Biochemist: The target is an integron gene cassette protein from Xanthomonas.

Target sequence: MTTDETCLAARKTMASMRDRIDGDATLKLTLEGMIAVEEAHFPDRTTYEAMAHIEECAACQRWSASWMDAQFPERVTHRERQSKYCCIHMFSAATHPDAEVRFAFEMFRGEDACWSINEQYAFARFCPWCGQELPNRAFEPEPIA

Starting minibinder: SSSIPFLNKKFKERAISLLKKLDKAAGSDKGLKAKVKKYLSNVESTDDPDYLKLQIRFINRDL

A model of the two together, with the target as the first chain:
Amino acid sequence: MTTDETCLAARKTMASMRDRIDGDATLKLTLEGMIAVEEAHFPDRTTYEAMAHIEECAACQRWSASWMDAQFPERVTHRERQSKYCCIHMFSAATHPDAEVRFAFEMFRGEDACWSINEQYAFARFCPWCGQELPNRAFEPEPIA
Amino acid sequence: SSSIPFLNKKFKERAISLLKKLDKAAGSDKGLKAKVKKYLSNVESTDDPDYLKLQIRFINRDL
């Protein structure tokens, strides 16, 4: 009974911050779980204690992740995109424009699927980080015209 | 307020905290313990906030 009340109060408190998230990048990162829960990031002690509870309560962690996904649908799209790649390093290499090592799926001469490295005539068959054989397609499908 | 040095510091602190939880949860699982050591090395060797955010998400998938 008291535990249920603590959970519901914490969830209500987190939800009450929805409008503040839009103007406070540090608060958003904290609620996303990217920054530790720190008292300085919240307007008062009661709000901080609610977020500290959410950090320690598995049920509230699941609720907060679902609530954040509902409030920010791009989180789901981004997470789904990341999951298509064989590993974290390949995702960075294939999608981050400033990566030192970049991978691109290409159709060599319009017929031969290959993975080029750094936009050169250098090709890979395997991911150099996880060792998985690279597919005969991009990890993310090309947009449909 | 969201400078690259600030984000790197905060993301590393968060990642290390989560890795301590994962190490504790791994118990006697030597494979998962080795994965934690690899994640920690990755976190400590980069100053790229986009990579650090991605690393935090991967750690959370293992929790």

Structural biologist: Every structure and binding effect we discuss is computed rather than measured.

Biochemist: What do K53Q and R61K, both in the binder's third helix, do?

Structural biologist: That mutant scores far above the start and becomes the incumbent. Q53 rests against target M34 as the lysine did, while position 61 gives up a faint touch with target S83. Elsewhere, binder L7 gains packing on target L29, binder R57 reaches target I88, and binder T46 hydrogen-bonds to target D98. Those additions may help, but neither swap can be credited alone.

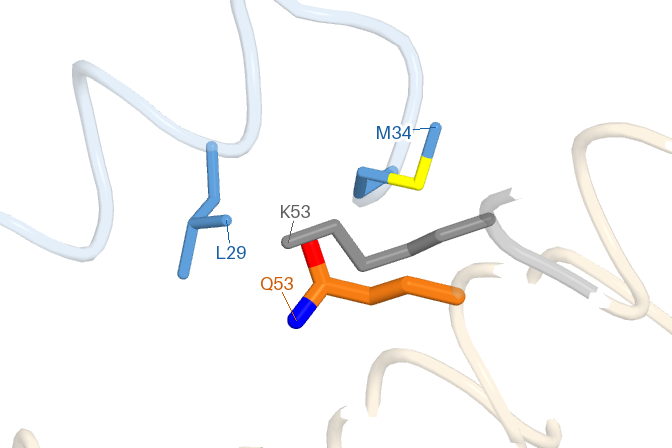
K53Q beside target L29 and M34, with the old side chain gray, the new one orange and target residues blue. These views use one predicted model apiece and draw its polar contacts as dashes; a bond that most other predictions lack is treated as absent in the text.

Biochemist: With those carried forward, what about F11W, D48V and F58N?

Structural biologist: The predicted effect is strongly negative, and the binder has no reliable placement. In the incumbent, F11 sits against target L29, M34 and I35, and F58 against target I88, H89 and S92. Enlarging one ring and replacing the other with an amide probably outweighs any relief from removing binder D48's charge near target D98.

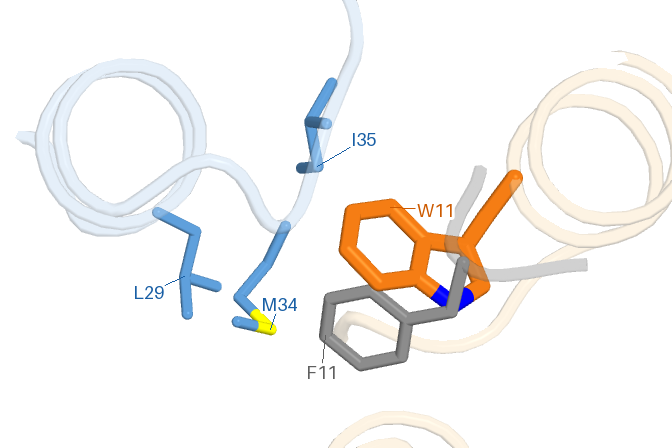
F11W laid onto the incumbent's pose, with target L29, M34 and I35.

Biochemist: And F11W paired with K10I in the first helix?

Structural biologist: It scores far below the incumbent. Binder K10 loses its packing on target I35 and its salt bridge to target E38. The binder sits differently, with both new residues against target P128, and W11 also meeting target A124 and hydrogen-bonding to the F126 backbone. The original site seems to suit lysine and phenylalanine better.

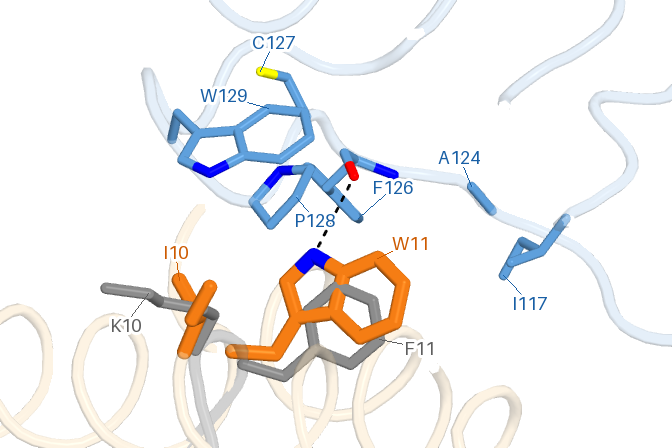
F11W and K10I near target A124, F126 and P128, with the old binder laid onto the new pose.

Biochemist: How do S1P and L54K fare?

Structural biologist: By the model, binding is much less likely, and no convincing pose emerges. Binder S1 has no lasting contact, but L54 in the third helix nestles among target I88, F91, S92 and H96. Putting a charge into that largely hydrophobic patch is the likelier problem.

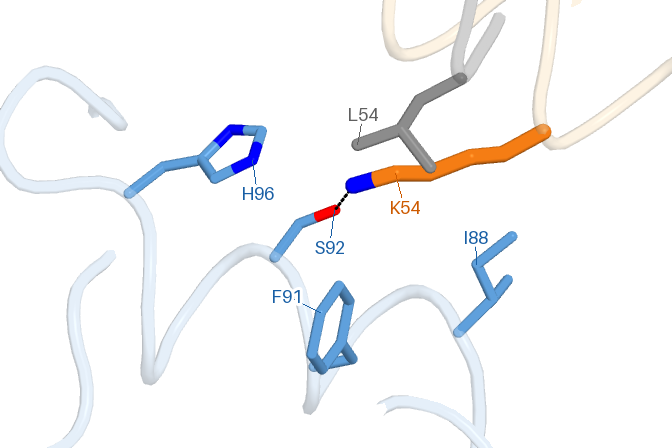
L54K with target I88, F91, S92 and H96.

Biochemist: What happens with R14K and D48A?

Structural biologist: The mutant falls far below the incumbent, with its placement uncertain. Binder R14 hydrogen-bonds to the target's G33 backbone, lies along M34, I35 and A36, and forms a salt bridge with E55. Lysine keeps the charge but lacks arginine's flat, branched array of donors, which may matter more than removing the acid at binder position 48.

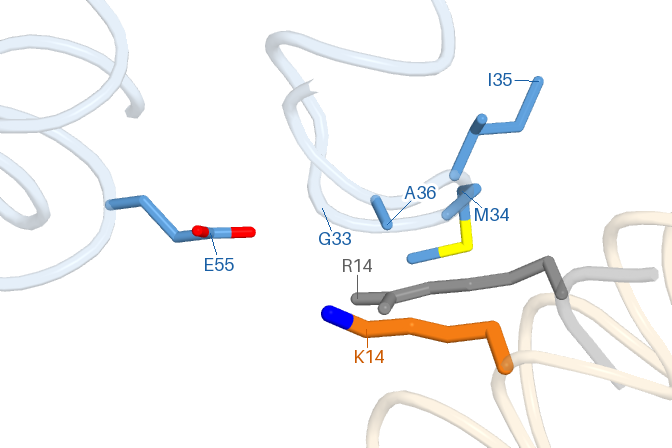
R14K with target G33, M34, I35, A36 and E55.

Biochemist: What about the loop swaps S2T and D48S?

Structural biologist: Their predicted effect is negative. Binder T2 grazes target A25 and T26, where serine only brushes T26. S48 removes the like-charge pairing with target D98, but binder L7 slips off target L29. That lost packing could contribute, though the contacts offer no firm explanation.

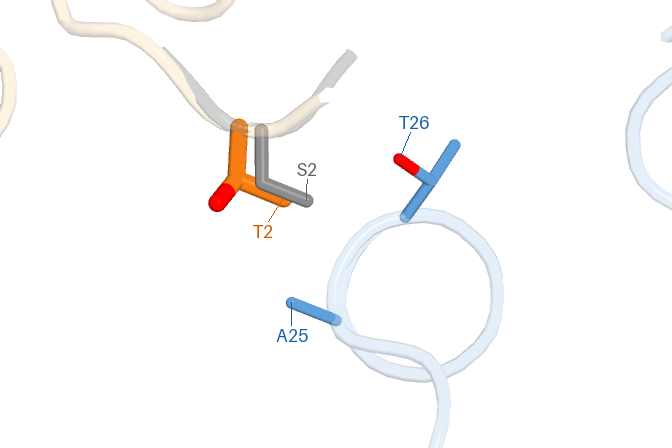
S2T beside target A25 and T26.

Biochemist: Suppose the swaps are L7V, D47L and I56V.

Structural biologist: That scores far lower, without a dependable pose. In the incumbent, L7 leans on target L29 and I56 on target M34, while D47 only skims target D98. Valine is a carbon smaller than leucine or isoleucine, so both hydrophobic contacts may be left underfilled.

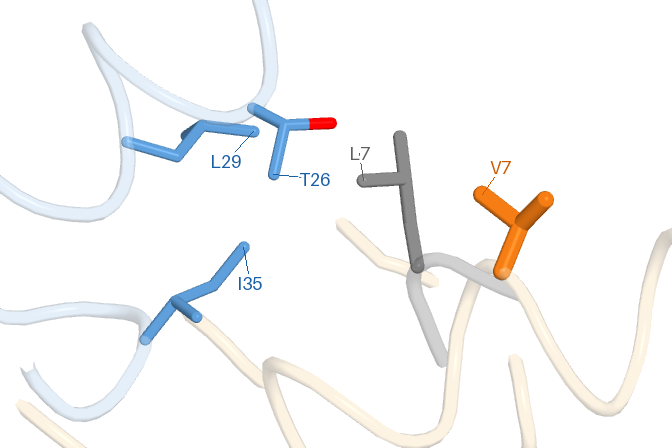
L7V overlaid on the incumbent's pose, near target T26, L29 and I35.

Biochemist: And F6M with L54F?

Structural biologist: The model makes this mutant much less likely to bind. Binder F54 keeps target F91 and H96 but loses I88 and S92, and M6 drops a marginal touch with target T26. The binder's L7 packing and K10 salt bridge also disappear. Position 54 may need leucine's shape as well as its hydrophobicity.

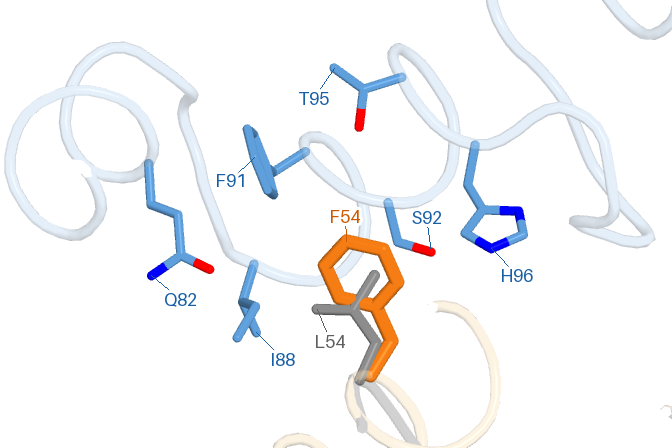
L54F among target I88, F91, S92 and H96.

Biochemist: Where do V36I, Y51L and L54D land?

Structural biologist: Far below the incumbent. The binder shifts, and position 51 moves from target H96, D98 and A99 to S92 and H96. Binder D54 hydrogen-bonds to target H78 and Q82 but keeps only F91 of leucine's partners. Binder position 36 stays out of contact. The new interactions apparently fail to repay the lost packing and a broken salt bridge between binder K38 and target E100.

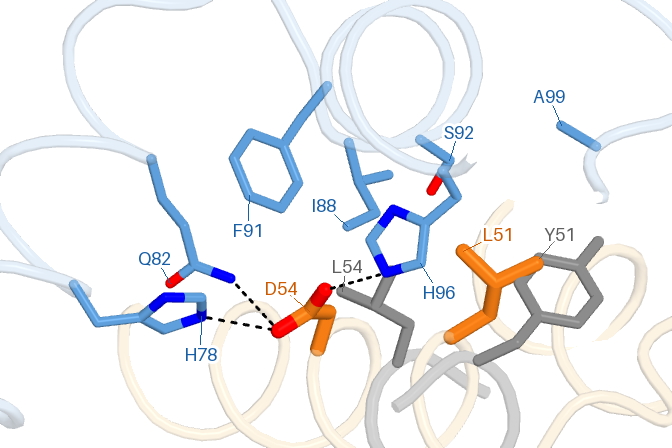
L54D and Y51L with target H78, Q82, F91, S92 and H96.

Biochemist: What do the neighboring loop swaps D47L and D48P give?

Structural biologist: A large negative predicted effect, with no trustworthy pose. Both binder aspartates lie near target D98, so removing them should, if anything, ease repulsion. The contacts don't explain this result, although proline could distort the loop leading into the third helix.

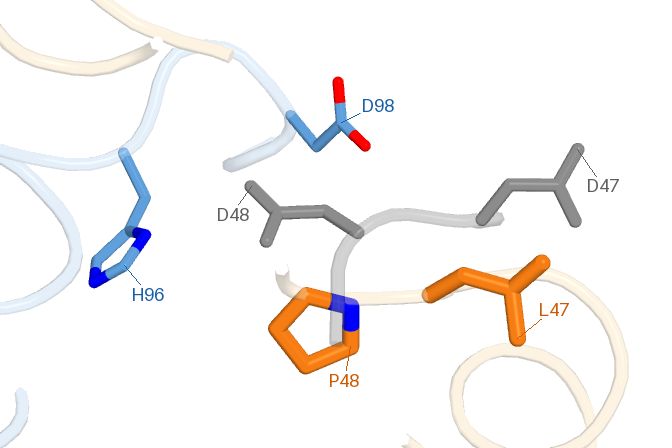
D48P and D47L placed on the incumbent's pose, near target H96 and D98.

Biochemist: How about D47Y, Q53M and I56L?

Structural biologist: This mutant also scores far lower, and its position on the target is unresolved. The incumbent's Q53 and I56 both touch target M34, while its D47 hardly reaches target D98. Reshaping the side chains around that methionine might spoil the fit, but the bulky loop tyrosine could also be responsible.

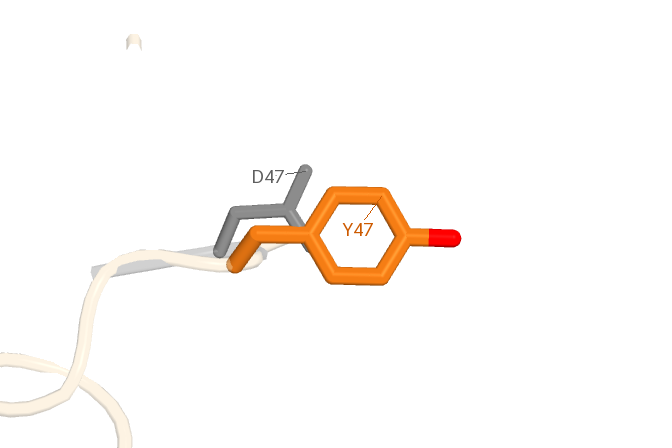
D47Y on the incumbent's pose, with no target residue near enough to draw.

Biochemist: What if the first helix takes L7F and F11L?

Structural biologist: Binding becomes far less likely, by the model. Binder F7 keeps target L29 and adds A25 and T26, but binder L11 holds only target M34, losing L29 and I35. Extra packing at position 7 seems a poor substitute for a ring at 11 that spans the patch.

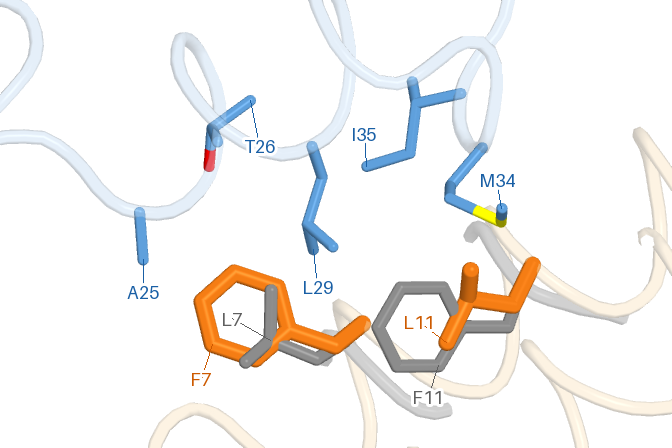
L7F and F11L against target A25, T26, L29, M34 and I35.

Biochemist: And L19M, D50Y and Y51D together?

Structural biologist: They score far below the incumbent and leave no clear binding arrangement. Binder L19 has no regular target partner, and D50 only brushes target H96, whereas Y51 lies against target H96, D98 and A99. Aspartate at 51 would remove that ring and put an acid near another acid, a plausible cost.

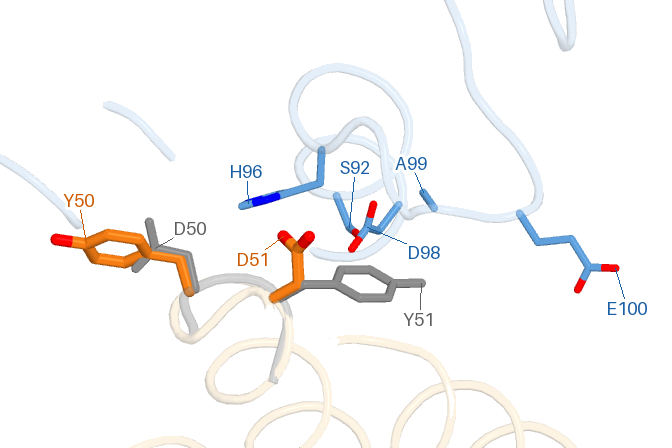
Y51D and D50Y superimposed on the incumbent's pose, near target H96, D98 and A99.

Biochemist: What is predicted for R14E, K38R and D50A?

Structural biologist: A strongly negative effect, again without a settled pose. Arginine at binder position 38 could in principle keep the salt bridge to target E100, and binder D50 has little contact to lose. I suspect R14E most, since it would face target E55 with a like charge.

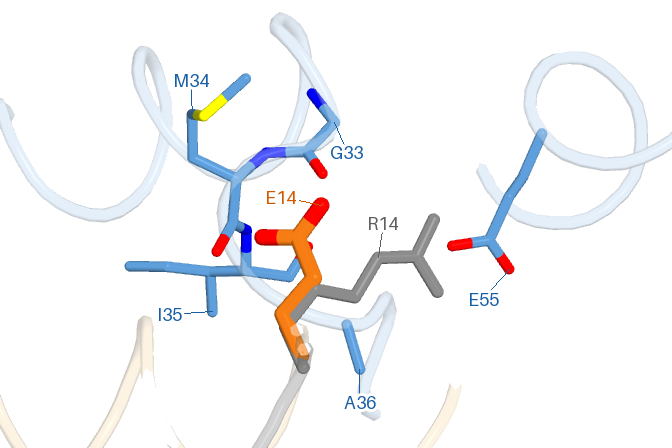
R14E set on the incumbent's pose, beside target G33, M34, I35 and E55.

Biochemist: How does the mutant with L7F, Y51E and L54D compare?

Structural biologist: It scores far lower. Binder F7 still meets target L29, but the pose moves. Binder E51 now lies against target I88 and H89, hydrogen-bonding to the latter, and D54 bonds to target H78 while touching Q82 and I88. Binder K21 gains a salt bridge to target E55 as K38 loses its own. Partly burying two acids may cost more than their bonds return.

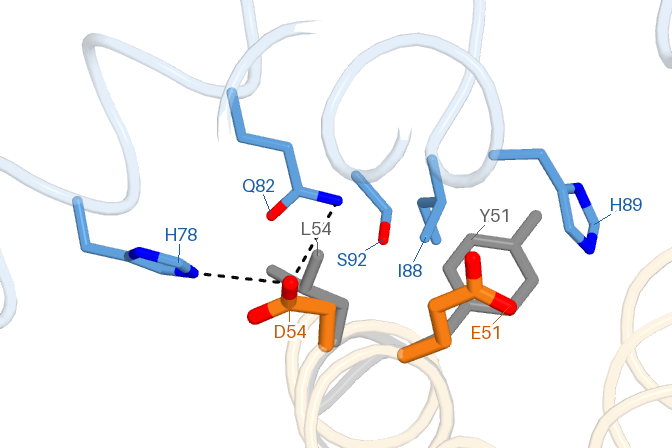
L54D and Y51E near target H78, Q82, I88 and H89, with the old binder overlaid on the new pose.

Biochemist: What about S2P, K38D and Q53K?

Structural biologist: This mutant scores above the incumbent and replaces it. Binder P2 packs against target A25, where serine only grazes T26. In the second helix, D38 trades lysine's salt bridge to target E100 for packing and a hydrogen bond with target H89. Binder position 53 returns to lysine, still on target M34, so glutamine there is not essential.

Binder L54 and R57 also gain target Q82, and binder Q55 gains target I88, while the binder's L7 packing, T46 hydrogen bond and R14 contact with target A36 fade. A closer fit around target Q82, I88 and H89 may explain the gain, but no single swap is isolated.

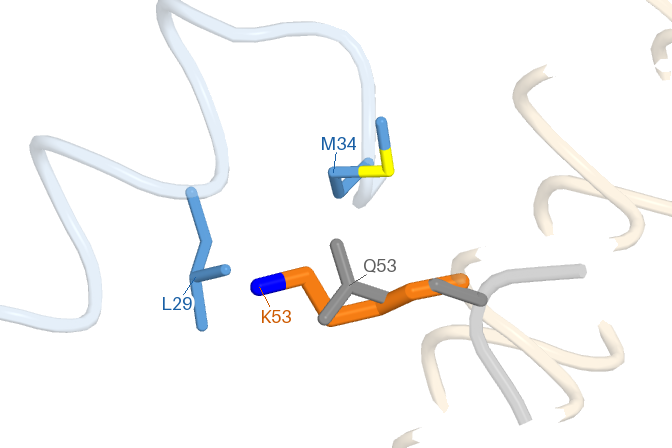
Q53K next to target L29 and M34.

Biochemist: From that incumbent, what do F11D and D38N do?

Structural biologist: The model finds binding much less likely and cannot place the binder with confidence. Aspartate at 11 would put a charge against the target's hydrophobic L29, M34 and I35, probably the main cost. Asparagine at 38 might also alter the hydrogen bond to target H89.

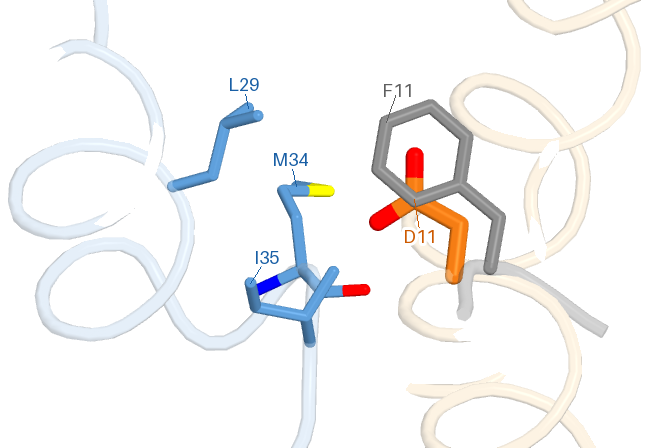
F11D mapped onto the incumbent's pose, with target L29, M34 and I35.

Biochemist: And P2A, L7F and L54D?

Structural biologist: The predicted effect is negative. Binder A2 lets go of target A25, while F7 firms up a faint contact with target L29. Binder D54 exchanges packing on target Q82, I88 and F91 for hydrogen bonds to H78 and Q82, and binder D38 loses target H89. Again, polar bonds seem not to replace leucine's packing.

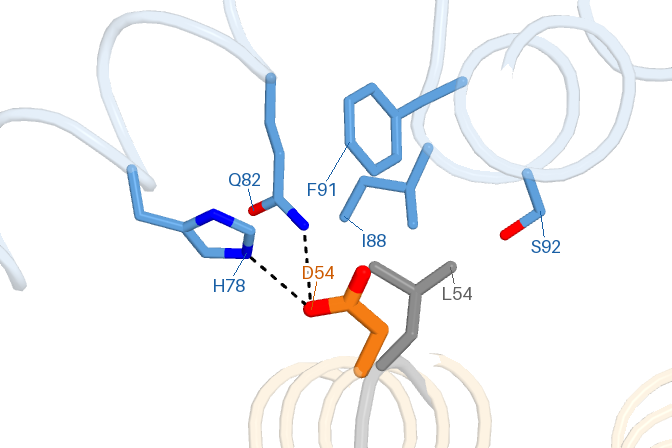
L54D with target H78, Q82, I88 and F91.

Biochemist: Which design comes out best overall?

Structural biologist: The one carrying S2P, K38D and R61K relative to the start. It scores far above the starting design, and its interface is predicted with confidence.

Its sequence: SPSIPFLNKKFKERAISLLKKLDKAAGSDKGLKAKVKDYLSNVESTDDPDYLKLQIRFINKDL

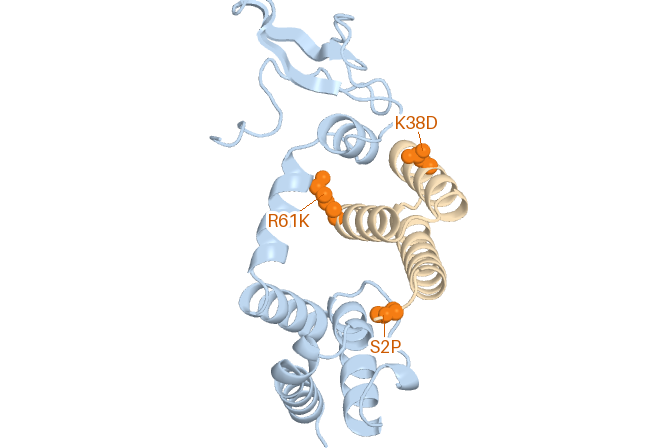
The whole final complex, with the target pale blue, the binder pale orange and side chains that differ from the start as orange spheres.

Biochemist: So what does this target want from a binder?

Structural biologist: The predictions favor covering two hydrophobic patches. At target L29, M34 and I35, they favor phenylalanine at binder position 11, with binder K53, I56 and R57 also gathered around M34. Positive side chains flank this patch: binder K10 pairs with target E38, and binder R14 with target E55 and the G33 backbone.

Around target Q82, I88 and F91, they favor leucine at binder position 54 and an aromatic ring at 58, supported by binder Y51, Q55 and R57. At the edges, the best design sets D38 against target H89 and P2 against target A25.

Because the swaps come in groups, each preference is an inference. Still, the predictions argue against charges at binder positions 11 and 54, against resizing those side chains, and against replacing R14 or the rings at 51 and 58. Every mutant that alters the binder's loop aspartates, D47 and D48, also scores lower, so they are best kept even though their contacts don't show why.